The target is a thioesterase domain-containing protein from Gammaproteobacteria.

Target sequence: MKNSNFNDDIGLALVGMVDDQYVVELMVEERHKNVNGTVHGGVLCTILDAAMARAYFGSLPEEKRLGVTLEMKINFLKPSTAGKLVGYGVLTNGTRRTGFVEGVIKNEAGQLVAKASGTMMLLAQVEA

Starting minibinder sequence: SREELYRLLRRYVAEQLGRPELAALPPDYPGASFRLKGDRFYAYQEGRPEIEYPVADLLAAIQ

Computed backbone of the complex, before any changes:
């Protein structure tokens, strides 16, 4: 499943499925930071959304990989100012059209930067 | 790290399959995918059976 233009523009790298978690990475740059010098919450949300969505959609046949995030709740736990951020997404419960997913972001020291839970939904396909 | 191991194994296996370009593409590029789980590495190509490799065998071959 191709990376989105927005994720590419922000510099999000897709790693892949490792130990049943979908892994993504972002190298922190100045353009990711808010006026306080820490990584913008929207950037952390983007990392989590990509990892969590691909944990569900990436496990499906290619013709069924069209869907949306219905909801996400994020806890921002530790500020980040530099280095690599790693997002991990995991499918915790899946149905035919929905997936309950969880995600975390860790820094290079392995510390938890943010965590999230959310619901992904498949969009209807016109032809199978 | 497990992520660095994933990337190393993916590059090596993509080369062995005659598809070195897969190492630079998204990990779930259409028609091909790779995954690392425990001490096994898996390579899938559309139209072919999934191949399972012991990680230890791949590491020995890379050295």
């Amino acid at each position: 499943m191709k990376n989105s233009n927005f994720n590419d523009d922000i510099g999000l790298a897709l790693v892949g499925m490792v130990d049943d978690q979908y892994v993504v990475e972002l190298m922190v740059e100045e353009r990711h930071k808010n006026v306080n010098g820490t990584v913008h919450g929207g950037v952390l949300c983007t990392i989590l959304d990509a990892a969590m969505a691909r944990a569900y959609f990436g496990s499906l046949p290619e013709e069924k990989r069209l869907g949306v995030t219905l909801e996400m709740k994020i806890n921002f736990l530790k500020p980040s100012t530099a280095g690599k951020l790693v997002g991990y997404g995991v499918l915790t419960n899946g149905t035919r059209r929905t997936g309950f997913v969880e995600g975390v972001i860790k820094n290079e020291a392995g510390q938890l930067v943010a965590k999230a839970s959310g619901t992904m939904m498949l969009l209807a396909q016109v032809e199978a | 790290s497990r992520e660095e191991l994933y990337r190393l194994l993916r590059r090596y296996v993509a080369e062995q399959l005659g598809r070195p370009e897969l190492a630079a593409l998204p990990p779930d590029y259409p028609g091909a995918s790779f995954r690392l789980k425990g001490d096994r590495f898996y390579a899938y190509q559309e139209g072919r059976p999934e191949i399972e490799y012991p990680v230890a065998d791949l590491l020995a071959a890379i050295q």

Every structure and binding outcome here is predicted by computation rather than measured.

What does the binder mutant R7E+G31I+L36S do to the starting design, the first baseline?

Result: A large predicted loss, so the baseline stays. In it, binder R7 on the first helix forms a salt bridge with target E25, while binder L36 on the first strand pairs its backbone with target M17 and D19 and rests against V18. Binder G31 only grazes target E62. The mutant cannot be placed reliably, so charge repulsion at 7 and lost hydrophobic contact at 36 are only inferences.

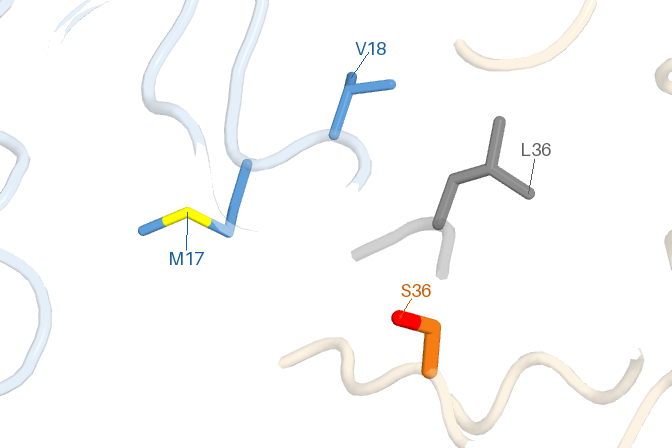
L36S is laid onto the earlier pose beside target M17 and V18, with the old side chain gray, the new one orange and target residues blue. Dashes in these pictures mark polar contacts in a single prediction; only those that persist from model to model count as bonds in the text.

How does the loop edit D28Y fare?

Result: A predicted gain, and the mutant becomes the baseline. Binder D28 hydrogen-bonds to target M1 and Y22 and forms a salt bridge with R54; tyrosine trades these for contact with target N3. The binder shifts, bringing its R10 and L25 to target V15, while its E3 leaves target V15 and V23. The benefit may come from this repositioning more than from the ring's own contact.

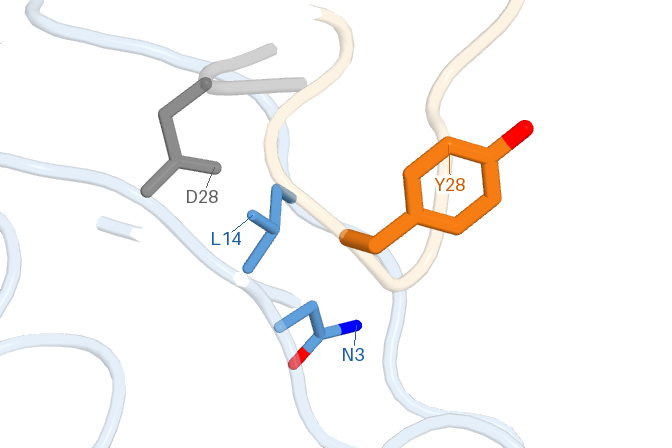
D28Y is shown near target N3 and L14, with the old binder laid onto the new pose.

What happens with R7E+F34Y+K37P?

Result: The predicted loss is large, and the edits are dropped. No reliable bound structure emerges. In the baseline, binder R7 and K37 form salt bridges with target E25 and D20, and binder F34 pairs its backbone with target M17. Reversing one charge and removing the other could both hurt, and proline may distort the strand, but these effects cannot be separated.

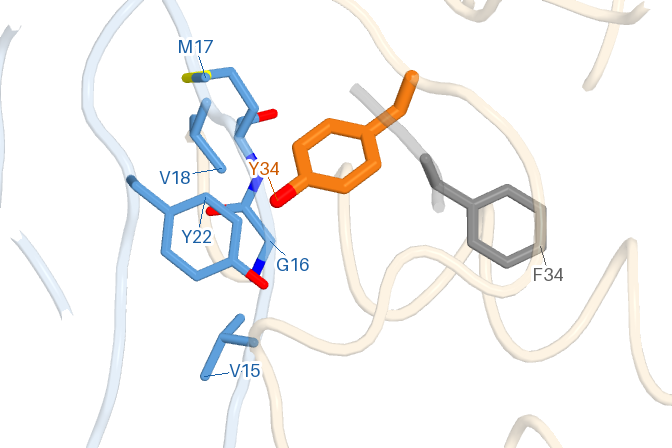
F34Y is laid onto the earlier pose beside target V15 to V18 and Y22.

What is the effect of E3I+L25E+R48Q?

Result: This mutant brings a predicted gain and is the new baseline. On the binder's helix, I3 gives up glutamate's hydrogen bond to target Y88 and lies against both V23 and Y88, a plausible home for a branched hydrophobic side chain. Binder E25 in the loop touches target L14 as well as V15, while position 48 has no stable contact before or after. Backbone bonds to target L14 and from binder F34 disappear. No single edit can take the credit.

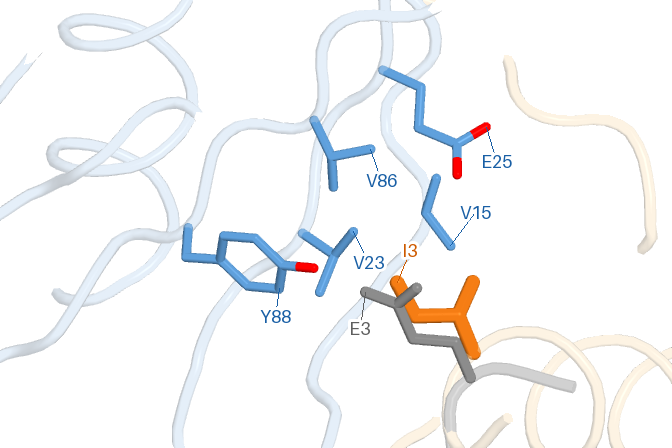
E3I is shown with target V15, V23, E25, V86 and Y88.

How does Y6E+E25K+R35K compare with the baseline?

Result: It shows a large predicted loss and is set aside. Binder Y6 covers target V15, G16 and V18 and hydrogen-bonds to the V15 backbone. Glutamate loses that bond and the G16 contact, and puts a charge against valines, which is probably costly. Binder K25 touches target A13 in place of L14, and K35 keeps arginine's contact with target M17.

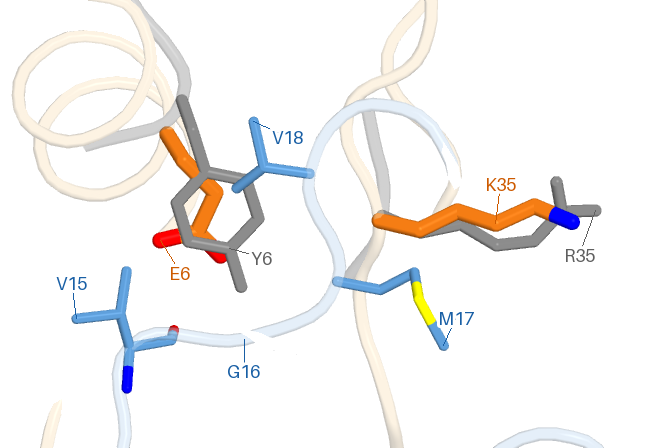
Y6E and R35K are shown along target V15, G16, M17 and V18.

What comes of restoring two starting residues with I3E+Y28D?

Result: A predicted loss, so I3 and Y28 stay. Binder E3 contacts target V15 and V23 but not Y88, and binder D28 hydrogen-bonds to the backbone of target K2. Binder Y6 also loses its bond to target V15. The outcome agrees with the earlier gains, though it does not show how much each reversal costs.

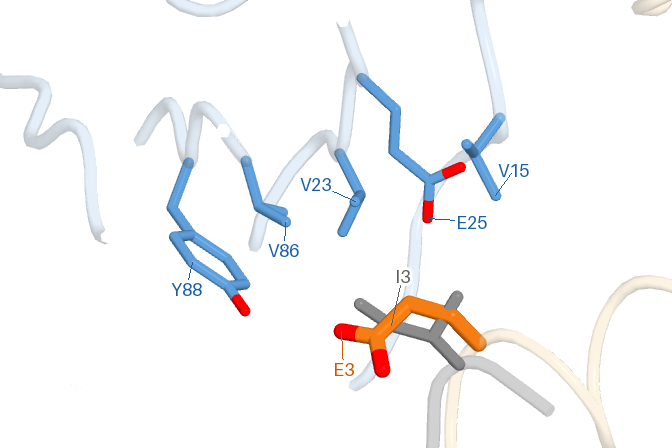
I3E is shown among target V15, V23 and Y88.

What does L36R do by itself?

Result: It causes a large predicted loss, and leucine is kept. The binder's backbone still pairs with target M17 and D19, so the contacts at this position do not explain the drop, although binder Y6 loses its bond to target V15. Perhaps a long, charged side chain fits poorly near target V18 or disturbs the binder's own packing.

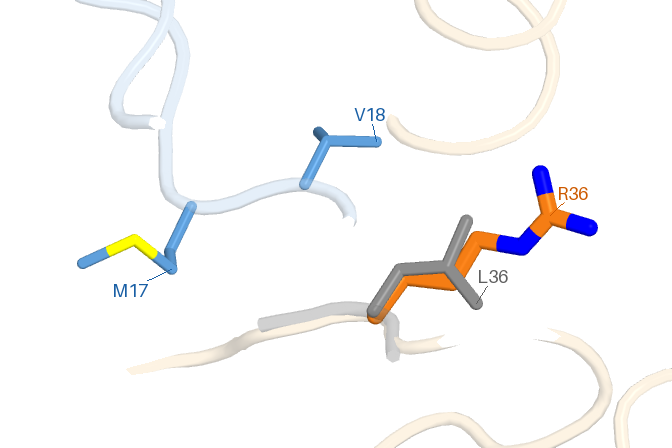
L36R is shown next to target M17 and V18.

Does A24I make a difference?

Result: The prediction is essentially unchanged, and the baseline stays. Neither alanine nor isoleucine at this binder loop position makes lasting contact with the target, which may be why the extra bulk matters little.

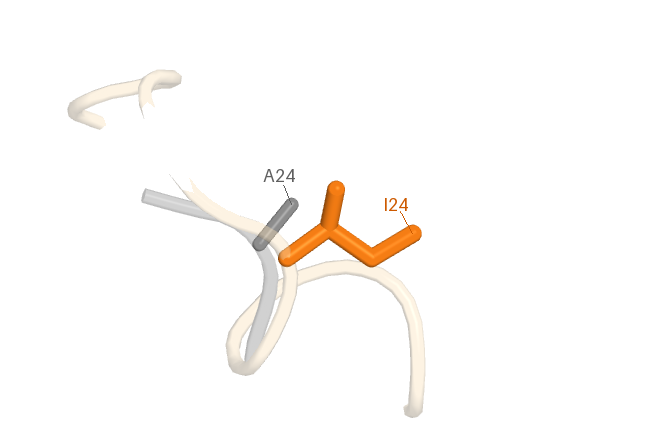
A24I is shown with no target residue close enough to draw.

How does Y29F+K37Y turn out?

Result: There is a predicted loss, and neither edit is kept. On the binder's strand, Y37 lies against target D19 and D20 but cannot replace lysine's salt bridge to D20. This acidic loop probably prefers a positive partner. Binder position 29 also loses a faint contact with target R54.

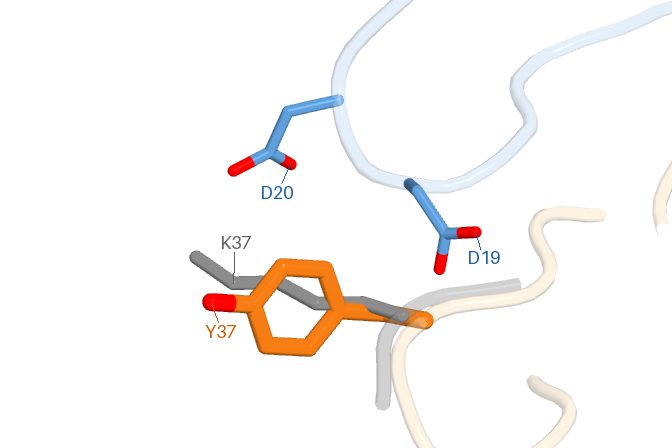
K37Y is shown beside target D19 and D20.

What about the loop edits Y29V+E46V?

Result: Neither a gain nor a loss is predicted, so the baseline holds. Binder V29 gives up tyrosine's glancing contact with target R54, and binder V46 meets target E62 where glutamate only brushes K64. Both positions seem peripheral. The tolerance at 29 also hints that K37Y is the costlier edit in the previous mutant.

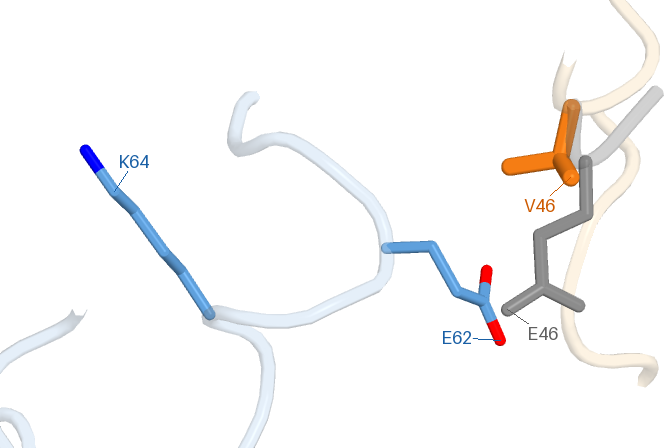
E46V is shown near target E62 and K64.

What follows from I3F+Y44R?

Result: A large predicted loss rules this mutant out. Binder F3 contacts target V15 and V23 instead of V23 and Y88, suggesting that the ring cannot sit where isoleucine does. On the binder's second strand, R44 retains contact with target P61 and adds E62, but removing the tyrosine could also affect the fold.

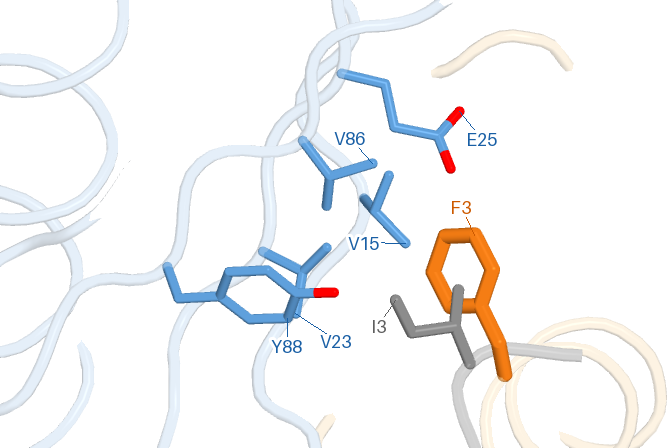
I3F is shown with target V15, V23 and Y88.

How does the binder respond to E25R+Y29L+R35V?

Result: With a predicted loss, leaving the baseline in place. Binder R25 abandons target L14 and V15 for a salt bridge with D8, and the binder shifts. Its L29 only skims target M1 and K2, while its V35 still touches target M17. The new charge pair may not make up for the altered placement.

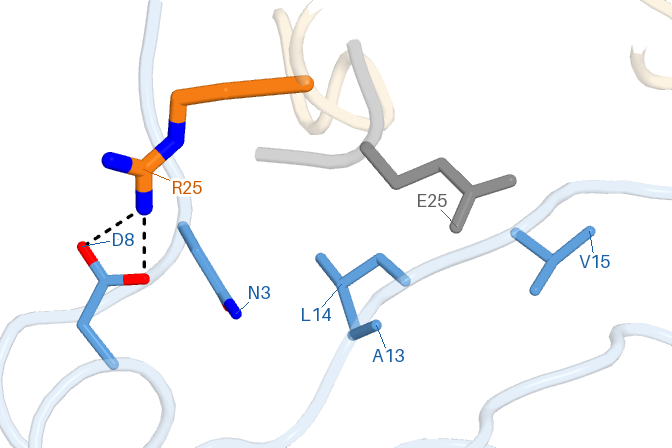
E25R is shown with target N3, D8, A13, L14 and V15.

What does R7K+A24I change?

Result: A predicted gain makes this the baseline. Binder K7 has the same partners as arginine, touching target V15 and bridging to target E25 near the like-charged K84, and binder I24 still has no stable target contact. Elsewhere, the binder's own E25 leaves target V15, hydrogen-bonds to target Y22 and forms a salt bridge with R54. Since A24I alone is neutral, R7K or the combination is the likely cause, perhaps acting indirectly.

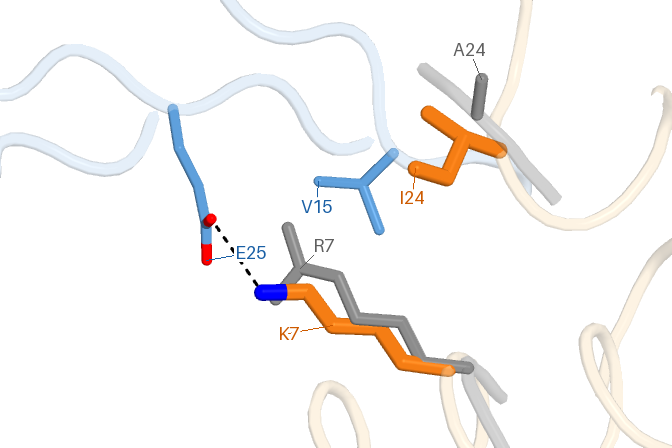
R7K and A24I are shown with target V15 and E25.

What happens when Y6D+E25D introduces two aspartates?

Result: The mutant takes a large predicted loss and is discarded. Binder D6 reaches only target V18, giving up V15 and G16. Binder D25 loses target L14, Y22 and R54 and sits near the negative D8. Either edit could hurt, but an acid at 6 again accompanies a large drop, consistent with a surface that prefers a broad, uncharged ring.

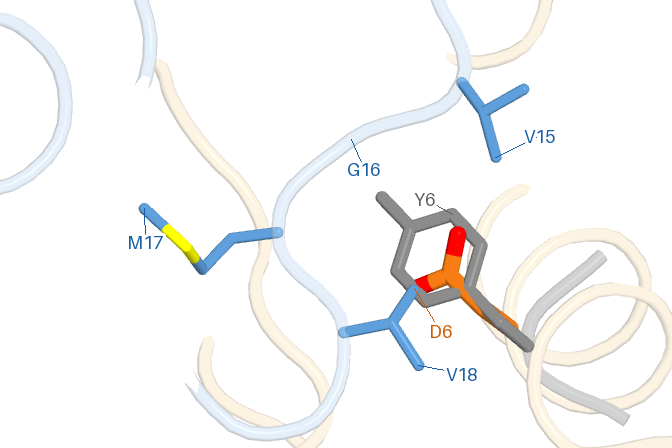
Y6D is shown against target V15 to V18.

Where does I3M+Y28D+Y29M leave the design?

Result: At a large predicted loss, so nothing carries forward. Binder M3 spreads over target V15, V23 and E25 but misses Y88. Binder D28 gains a salt bridge with target R54, while binder E25 loses its bond to target Y22, and binder M29 touches target F57 instead of R65. As with I3E+Y28D, replacing I3 and Y28 together appears unfavorable despite a new polar contact.

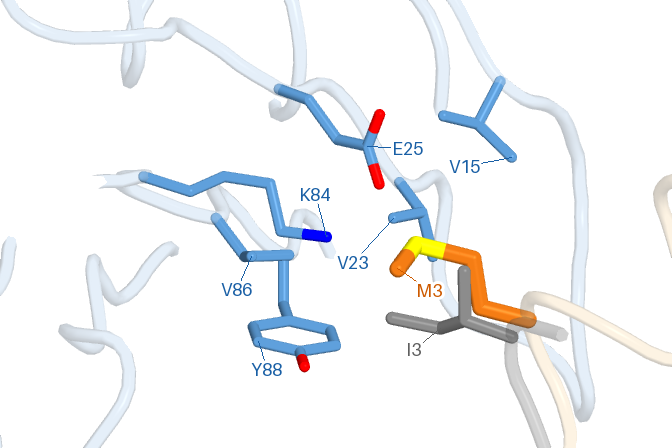
I3M is shown among target V15, V23, E25 and Y88.

How does R2L+K7Q+Y29L perform?

Result: A large loss is predicted, and the baseline stands. The binder's helix loses its salt bridges from R2 to target D19 and from K7 to target E25. Binder L2 hardly reaches the target, Q7 keeps only target V15, and L29 lets go of target R65. Because position 29 tolerates valine in an earlier mutant, the missing positive charges are the likelier cause.

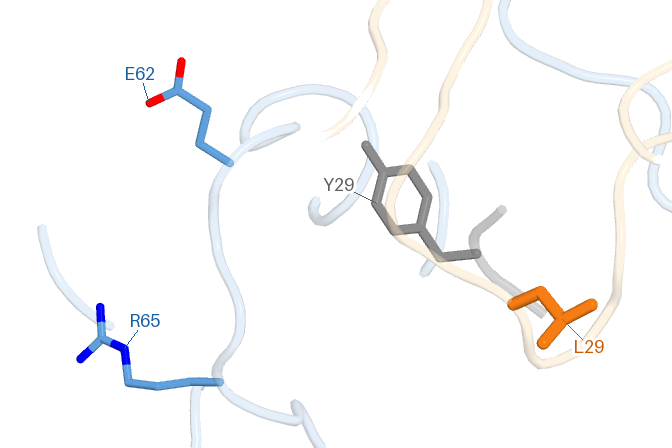
Y29L is shown near target E62 and R65.

What does E25P do in the binder's loop?

Result: The prediction stays about level, and glutamate is retained. Proline gives up the polar links to target Y22 and R54 and settles against V15. Meanwhile, binder R10, P26 and P27 gain hydrogen bonds to target V15, L14 and N7, respectively. The loop seems to have alternative ways of engaging the target that are similarly favorable.

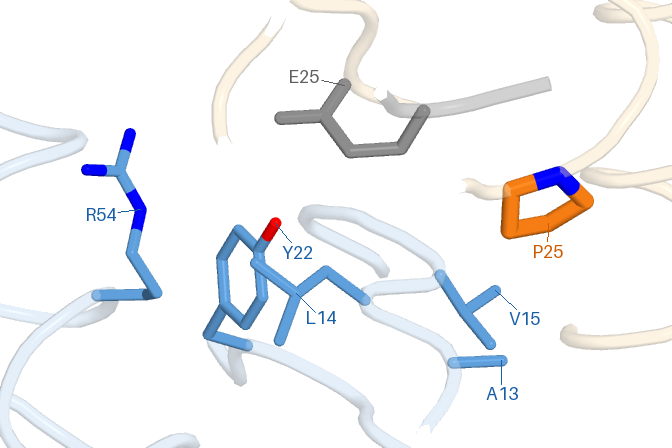
E25P is shown with target A13, L14, V15, Y22 and R54.

What is the outcome of R2Q+I3M+E46Y?

Result: A predicted loss, and the edits are not adopted. Binder Q2 hydrogen-bonds to target D19 where arginine forms a salt bridge, and binder M3 again touches target V15 and V23 without Y88. Binder Y46 adds contact with target E62, as valine does in a neutral mutant, so the helix edits are the more probable source of the loss.

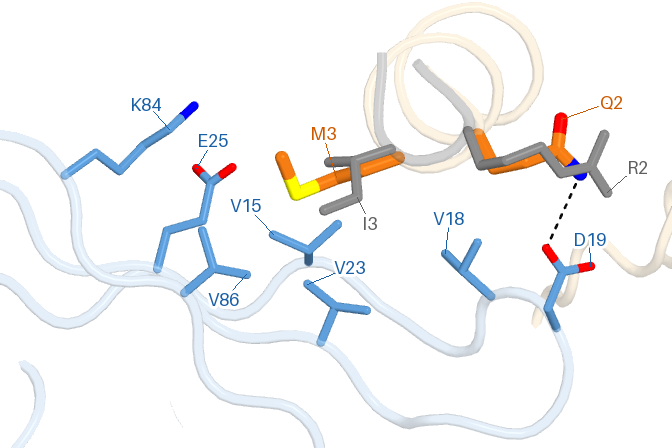
I3M and R2Q are shown with target V15, V18, D19 and V23.

The best design overall is the baseline set by R7K+A24I. It carries E3I+R7K+A24I+L25E+D28Y+R48Q and shows a large predicted gain over the start, with a confidently modelled interface.

Final sequence: SRIELYKLLRRYVAEQLGRPELAIEPPYYPGASFRLKGDRFYAYQEGQPEIEYPVADLLAAIQ

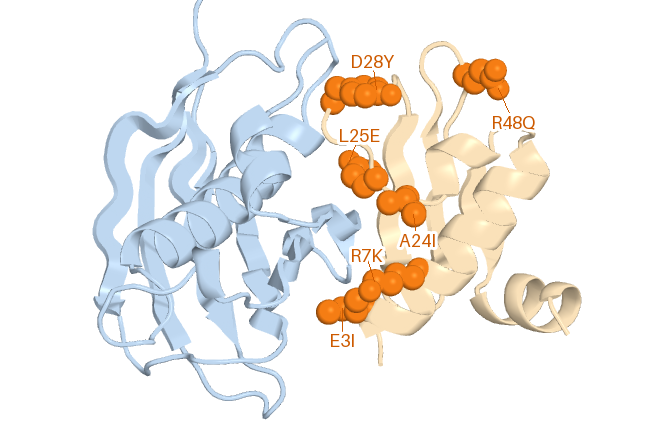
The final complex is shown with the target pale blue, the binder pale orange and side chains that differ from the start as orange spheres.

What does this target want from a binder?

The predictions favor hydrophobic cover for the target's exposed strands, with positive charges facing the acids around them. On the binder's helix, that means isoleucine at 3 against target V23 and Y88, tyrosine at 6 over target V15, G16 and V18, arginine at 2 for target D19, and a positive residue at 7, lysine in the best design, for target E25. On the binder's strand, they favor leucine at 36, whose backbone pairs with target M17 and D19, and lysine at 37 for target D20.

In the binder's loops, tyrosine is preferred to aspartate at 28, glutamate and proline serve about equally at 25, and 24, 29 and 46 appear more tolerant. The predictions disfavor arginine at 36. Mutants with several edits also suggest avoiding acids at 3, 6 or 7, phenylalanine or methionine at 3, lysine, arginine or aspartate at 25, and loss of the positive charge at 2, 7 or 37.